# Substitutions in an antibody against a Wolbachia leucine-rich repeat protein

Our target was a leucine-rich repeat domain-containing protein from Wolbachia, possibly just one domain of it. The site combined a helix, a strand and nearby loops, and the binder was an antibody Fv. Every structure and outcome here was computed rather than measured.

Target: MNFSEYVKENKLFLTNVRVDINQLISFLQENKNITELSLENCHIGDEGAKALADGNLTNLTLLDLNSNHIG

Starting design: VH: QVHLVQSGAEVKEPGSSVTVSCKASGGSFGLDAFSWVRQAPGQGLEWMGGIRPLFGIATSAQRFQGRVTFTADESTTTVYMDLSSLRSDDTAVYYCAREDNEDGTIYIRSINVTFHSWGQGTLVTVSS VL: EIVMTQSPATLSLSSGERATLSCRASRSVGSELAWYQQKPGQAPRLLIYDASTRATGFSARFAGSGSGTEFTLTISSLQSEDSAIYYCQQHRRDGPATFGQGTKVEIK

Co-folded model of the target and the binder:
Amino acid sequence: MNFSEYVKENKLFLTNVRVDINQLISFLQENKNITELSLENCHIGDEGAKALADGNLTNLTLLDLNSNHIG
Amino acid sequence: QVHLVQSGAEVKEPGSSVTVSCKASGGSFGLDAFSWVRQAPGQGLEWMGGIRPLFGIATSAQRFQGRVTFTADESTTTVYMDLSSLRSDDTAVYYCAREDNEDGTIYIRSINVTFHSWGQGTLVTVSS
Amino acid sequence: EIVMTQSPATLSLSSGERATLSCRASRSVGSELAWYQQKPGQAPRLLIYDASTRATGFSARFAGSGSGTEFTLTISSLQSEDSAIYYCQQHRRDGPATFGQGTKVEIK
């Protein structure tokens, strides 16, 4: 997936798509201008949420995980 | 239903430490911010700090820095407040409080939230 | 840190009267203000958030208003069960939580 196509200014916006969480984390680590991440209905799950938390994504200020079956 | 149950009352000597636990049920434990708020006898509410468990983000109010630590245990869905070097003016009821993050939007760096749910309170008495 | 100042300290009114409680912030908090009700021997209970949104389980007699630095909690037609201490709290995302010192509402 080309994550840069879904970036607008400081926001990465993905809705209703399957996401490779490790590729997403690598992209965010390389693109530190991105501070807001929305993964609405992207099937992240508990394991995906934990991976994001462990990804050392220190520039993120907002995370929208709506409709991802977490918990 | 979100529910917070705190450990029982404690009587402590000056200079000692106390740990208060707060077991959470319901909601999204890892994603919600938990705060600790204390209330000395006849006094108002004082925010001490808190933690967002999944991301490990913990913050303490400046007046408690160096004396307070917030931790979380995901396996038991329990948050802890550890207060050291106790003094008589630390005598208070200690509340845990929790946001309701039902919409899935998380402001990662913020522990300052609305406190939708509160524990029953834990009286800590520091004898003189 | 944002200092929250409540007035009056005590509000003593008769049943059926309108109570007006004030909360002032030392700098703008936008609409990020909450009110809590605390009865003797109980934990605080969320009453209002986002300045004017009433929490589940509270009567429409409770209304919050204001923005910026000036906020008001109004209790229309005061009932005996409304006797409590009311605290405001700013919930700005970019700093620590702070509470006002409280307003005690008493029924004469």

Numbering is sequential along each chain and follows no antibody convention. At the start, heavy CDR-H3 lay along the target strand, forming backbone hydrogen bonds with Thr61, Leu63 and Leu65, while CDR-H2 rested against the helix.

## Threonine in place of heavy Ile108

We begin with heavy Ile108, which nestled against target Leu60, Thr61 and Leu63. With threonine there, the variant ranked worse than the start. The backbone bond to Thr61 survived and a hydrogen bond to the Leu60 backbone appeared, but these probably could not repay the lost hydrophobic packing.

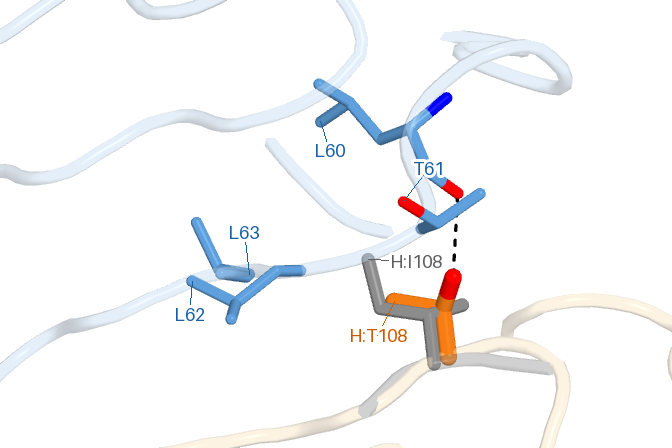
Threonine (orange) in place of heavy Ile108 (gray), with target Leu60 to Leu63 in blue. Throughout, dashed lines are the polar contacts of just the one model drawn; the text follows the consensus of the predictions, so the two can differ.

## Arginine in place of heavy Thr105

Heavy Thr105 touched target Leu62. Arginine here was predicted to be advantageous, and this variant became the running best. It kept the Leu62 contact and formed a salt bridge with target Asp64, so a long, positive side chain seemed to suit this acidic spot. Heavy Arg109 also gained hydrogen bonds to the backbone of target Leu57 and Leu60.

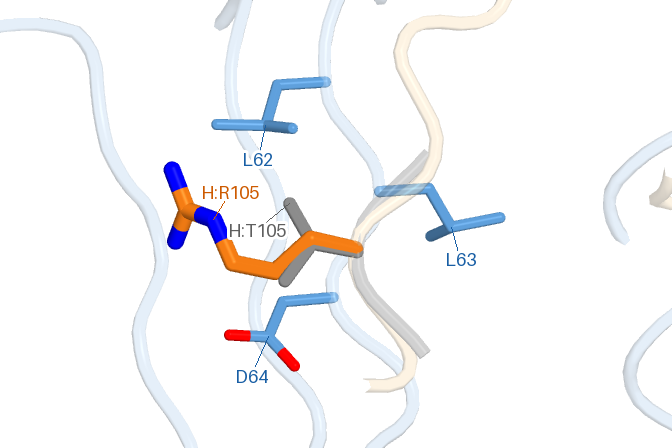
Arginine in place of heavy Thr105, beside target Leu62, Leu63 and Asp64.

## Threonine in place of heavy Ile108, with Arg105

On this new background, threonine again replaced the isoleucine lying against target Leu60, Thr61 and Leu63. The modelled interaction got weaker. Once more a hydrogen bond to the Leu60 backbone replaced packing, apparently a poor trade, and heavy Arg109 lost its newly acquired bonds.

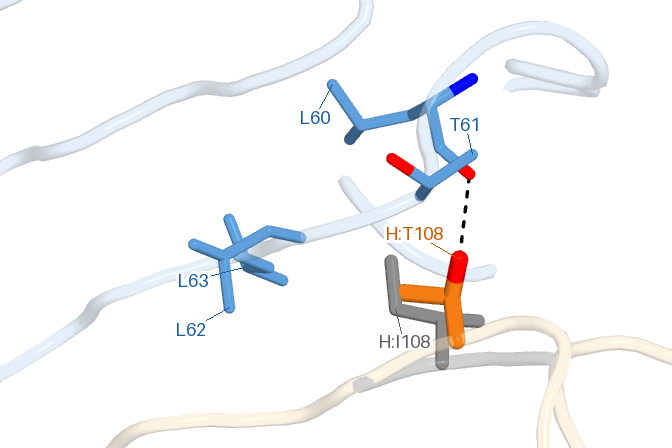
Threonine in place of heavy Ile108, near target Leu60 to Leu63.

## Tyrosine in place of heavy Arg109

Next door, heavy Arg109 hydrogen-bonded to the backbone of target Leu57, Thr58 and Leu60, and leaned on Thr58 and Thr61. The predicted effect of tyrosine was negative. It retained only the Thr58 bond and the Thr61 contact. Arginine can donate hydrogen bonds to several carbonyls at once, which a hydroxyl presumably could not match.

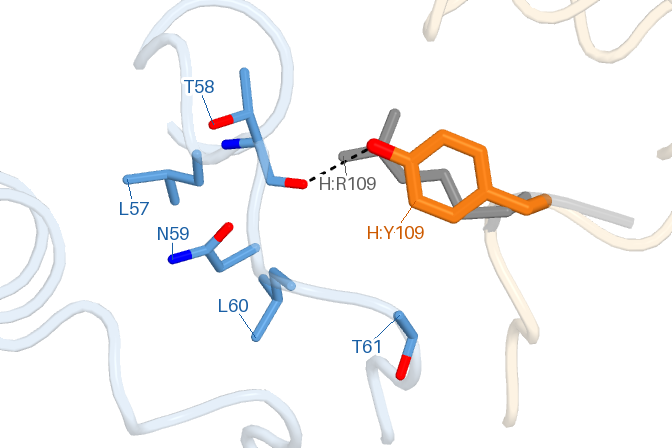
Tyrosine in place of heavy Arg109, with target Leu57 to Thr61.

## Serine in place of heavy Gly27

Over in CDR-H1, heavy Gly27 only grazed target Gly71. Serine brought a predicted loss. It made fuller contact with Gly71, while heavy Leu54 lost touch with target Ala49. The contacts gave no clear explanation, though the loop may have benefited from glycine's flexibility.

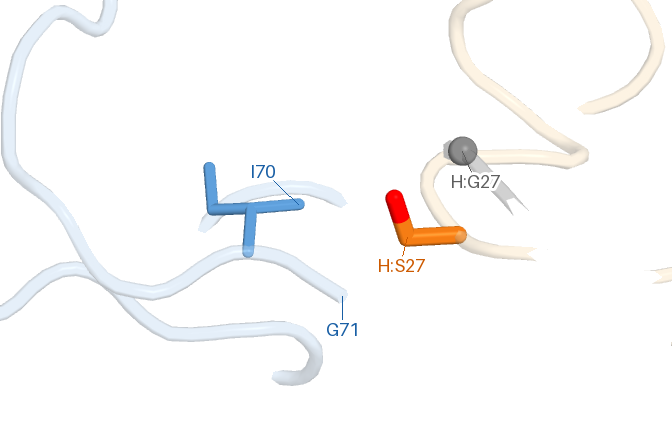
Serine in place of heavy Gly27, near target Ile70 and Gly71.

## Threonine in place of heavy Tyr107

Back on the strand, heavy Tyr107 rested against target Leu62. Threonine was predicted to be severely damaging. It scarcely reached Thr61 or Leu62; heavy Arg105 also lost its salt bridge, and heavy Arg109 its bonds to target Leu57 and Leu60. The ring may therefore have both covered Leu62 and steadied its neighbours.

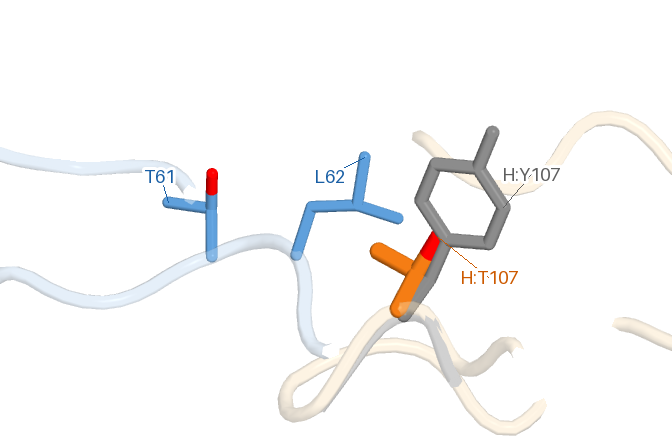
Threonine in place of heavy Tyr107, beside target Thr61 and Leu62.

## Phenylalanine in place of heavy Arg109

This variant put phenylalanine where heavy Arg109 bonded to the backbone of target Leu57, Thr58 and Leu60. It ranked far worse than the running best. Only contact with target Thr61 remained, and the likely cause was that this ring has no polar group to offer the loop.

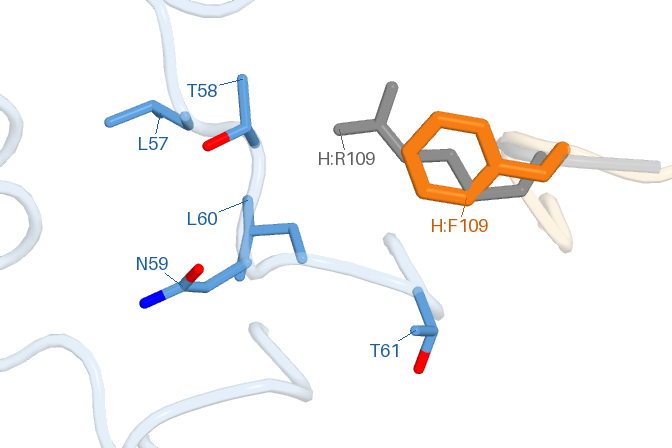
Phenylalanine in place of heavy Arg109, with target Leu57 to Thr61.

## Valine in place of heavy Phe55

Now consider the helix, where heavy Phe55 sat against target Ala53. Valine weakened the modelled interaction. It hardly reached Ala53, heavy Leu54 came away from target Ala49 and Ala53, and heavy Ile108 from target Leu63. The ring's bulk probably supported a hydrophobic cluster spanning helix and strand.

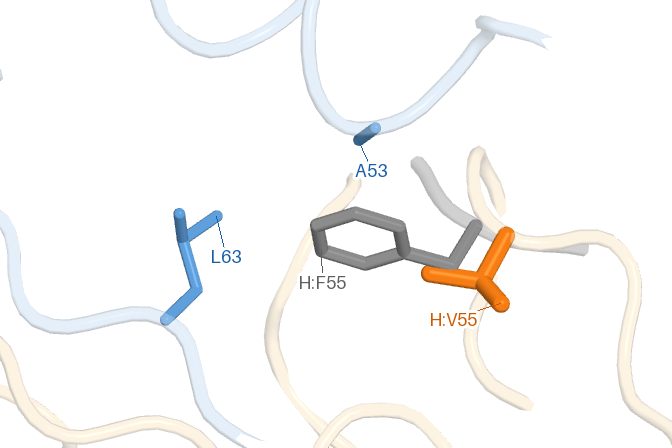
Valine in place of heavy Phe55, near target Ala53 and Leu63.

## Isoleucine in place of heavy Leu54

Heavy Leu54 covered target Ala49, Lys50 and Ala53. Its isomer, isoleucine, ranked worse. The Ala49 contact disappeared, as did the bond from heavy Arg109 to target Leu60. Branching closer to the backbone may have fitted the helix less well.

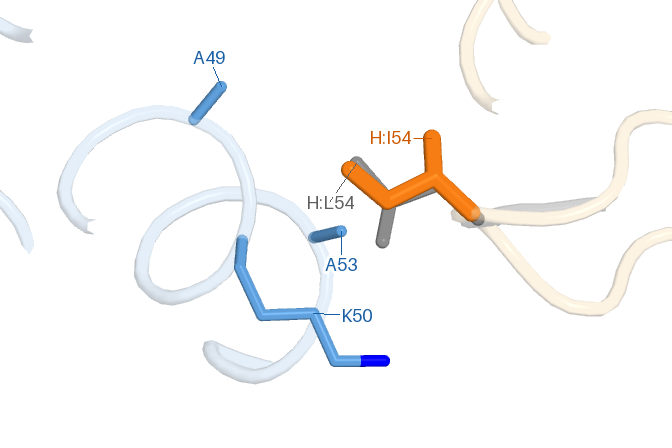
Isoleucine in place of heavy Leu54, with target Ala49, Lys50 and Ala53.

## Threonine in place of heavy Ile57

Heavy Ile57, also in CDR-H2, had no lasting contact with the target. Threonine gave a predicted gain and joined heavy Arg105 in the running best. It made no lasting contact either, so the contacts left this result unexplained.

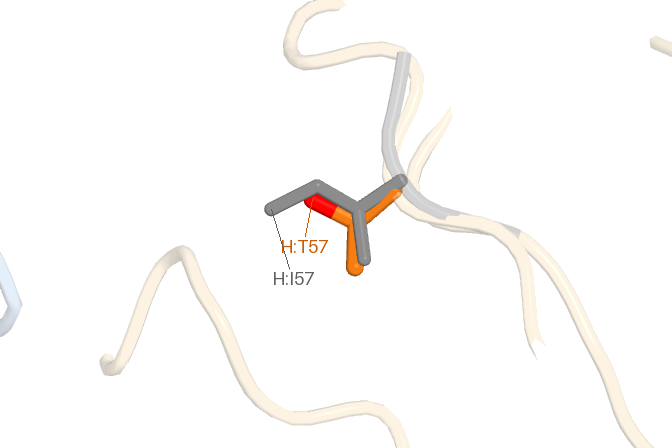
Threonine in place of heavy Ile57, with no target residue close enough to draw.

## Glutamine in place of heavy Tyr107

Here glutamine replaced the tyrosine lying against target Leu62. The predicted effect was negative. Glutamine still reached Leu62, which might explain why it cost less than threonine had, but a flexible polar chain seemed a poor stand-in for a broad ring.

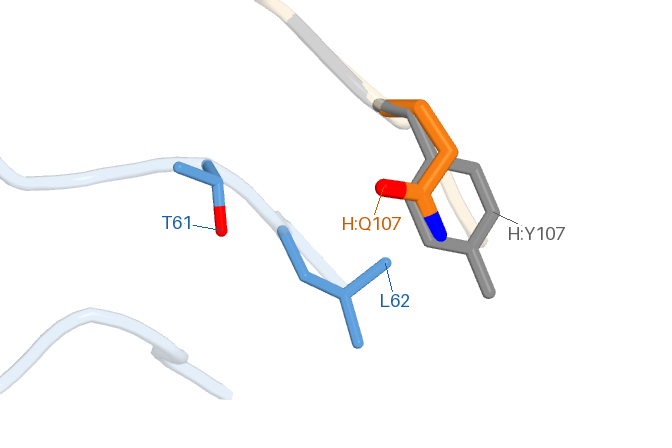
Glutamine in place of heavy Tyr107, beside target Thr61 and Leu62.

## Tyrosine in place of heavy Arg109, with Thr57

In the running best, heavy Arg109 now bonded to the backbone of target Leu57 and Leu60 and touched Thr61. Tyrosine this time produced a large predicted loss. It kept the Thr61 contact but bonded to target Thr58 instead, again suggesting that arginine's hydrogen-bonding pattern mattered.

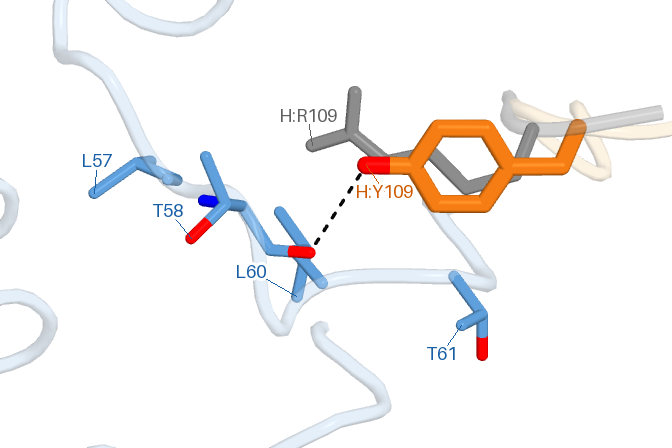
Tyrosine in place of heavy Arg109, near target Leu57, Thr58, Leu60 and Thr61.

## Threonine in place of light Asp94

Light Asp94, in CDR-L3, made no persistent contact with the target. Threonine was predicted to be tolerated, ranking about the same, and was not carried forward. It too stayed out of the interface, probably why removing the charge mattered little.

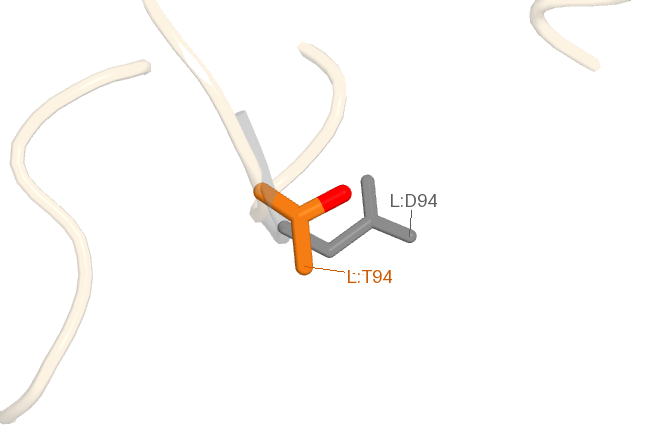
Threonine in place of light Asp94, with no target residue close enough to draw.

## Arginine in place of heavy Leu54

At this stage heavy Leu54 touched target Lys50 and Ala53. Arginine was predicted to be damaging. Yet it kept both contacts and added a salt bridge with target Asp46. Perhaps placing a positive charge beside Lys50, over a partly nonpolar surface, cost more than the bridge returned.

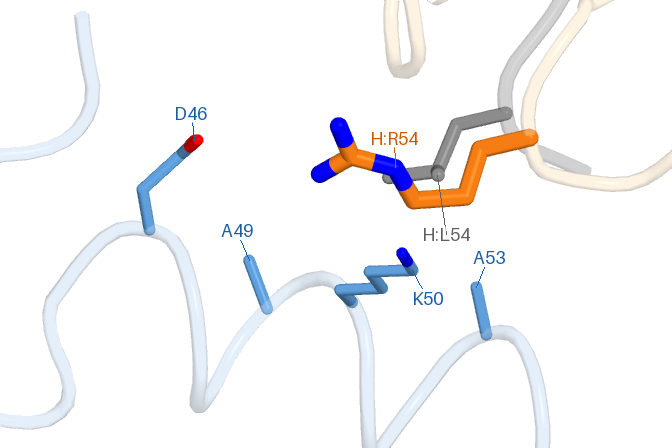
Arginine in place of heavy Leu54, with target Asp46, Ala49, Lys50 and Ala53.

## Tyrosine in place of heavy Leu54

The same leucine, against target Lys50 and Ala53, was next changed to tyrosine. The modelled interaction got stronger, and this variant became the running best. Tyrosine extended the contact to target Ala49, and heavy Glu74 in the framework gained a salt bridge with Lys50. A flat, uncharged ring plausibly covered this helix face better than leucine, isoleucine or arginine.

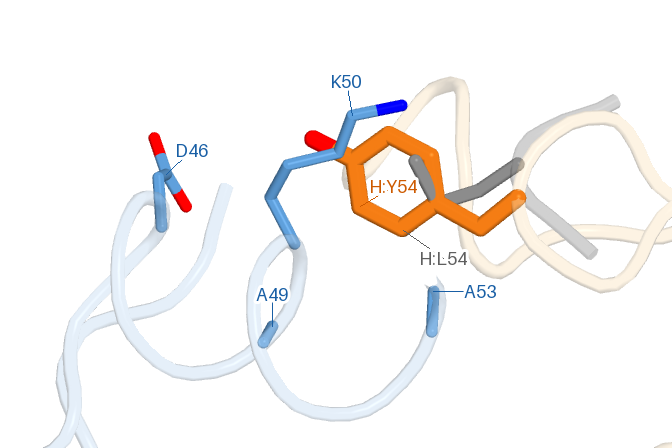
Tyrosine in place of heavy Leu54, with target Asp46, Ala49, Lys50 and Ala53.

## Threonine in place of heavy Ile108, with Tyr54

Heavy Ile108 still lay against target Leu60, Thr61 and Leu63 when threonine replaced it again. The variant ranked far worse. Threonine held on to Thr61 and bonded to the Leu60 backbone, but gave up packing with the leucines. Heavy Tyr54 also lost target Ala49, and heavy Phe55 lost Leu63, suggesting that the isoleucine helped seat CDR-H2 as well.

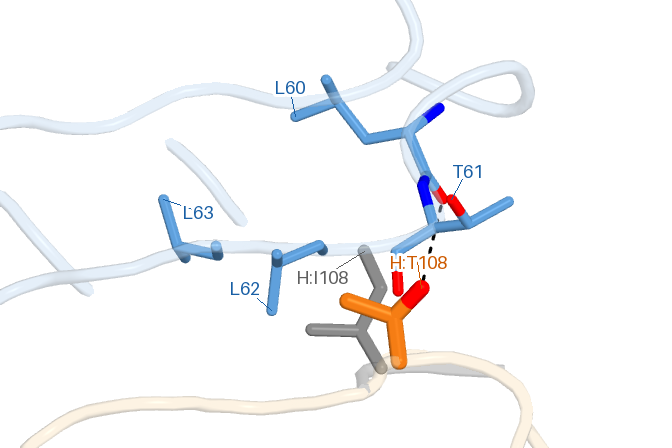
Threonine in place of heavy Ile108, beside target Leu60 to Leu63.

## The final design: heavy Tyr54, Thr57 and Arg105

The overall best carried three heavy-chain substitutions: tyrosine in place of Leu54, threonine in place of Ile57 and arginine in place of Thr105. It ranked far better than the start, and its interface was predicted with confidence.

Final design: VH: QVHLVQSGAEVKEPGSSVTVSCKASGGSFGLDAFSWVRQAPGQGLEWMGGIRPYFGTATSAQRFQGRVTFTADESTTTVYMDLSSLRSDDTAVYYCAREDNEDGRIYIRSINVTFHSWGQGTLVTVSS VL: EIVMTQSPATLSLSSGERATLSCRASRSVGSELAWYQQKPGQAPRLLIYDASTRATGFSARFAGSGSGTEFTLTISSLQSEDSAIYYCQQHRRDGPATFGQGTKVEIK

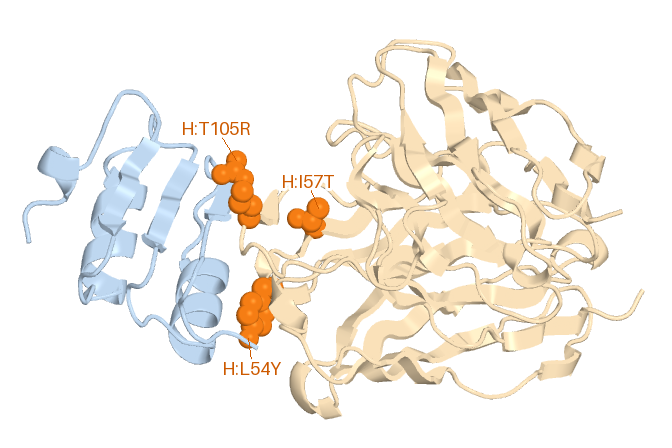
The final complex, with the target pale blue, the binder pale orange and the side chains that differ from the start as orange spheres.

So what did this target want from a binder? Along its strand, the predictions favored backbone pairing through heavy Gly104, Ile106 and Ile108. Around that pairing, they favored arginine at heavy 105 for target Asp64, an aromatic ring at heavy 107 over target Leu62, hydrophobic isoleucine at heavy 108 against target Leu60 and Leu63, and arginine at heavy 109 for the target's loop backbone. On the helix, they favored aromatic side chains at heavy 54 and 55, with heavy Glu74 meeting target Lys50. Threonine at heavy 57 and glycine at heavy 27 were preferred for less clear reasons.

The predictions argued against shrinking the rings at heavy 55 and 107, putting polar threonine at heavy 108, exchanging heavy Arg109 for an aromatic residue, or placing isoleucine or arginine at heavy 54. A new hydrogen bond or salt bridge did not by itself ensure a predicted gain, particularly where it came from replacing a hydrophobic side chain at the interface.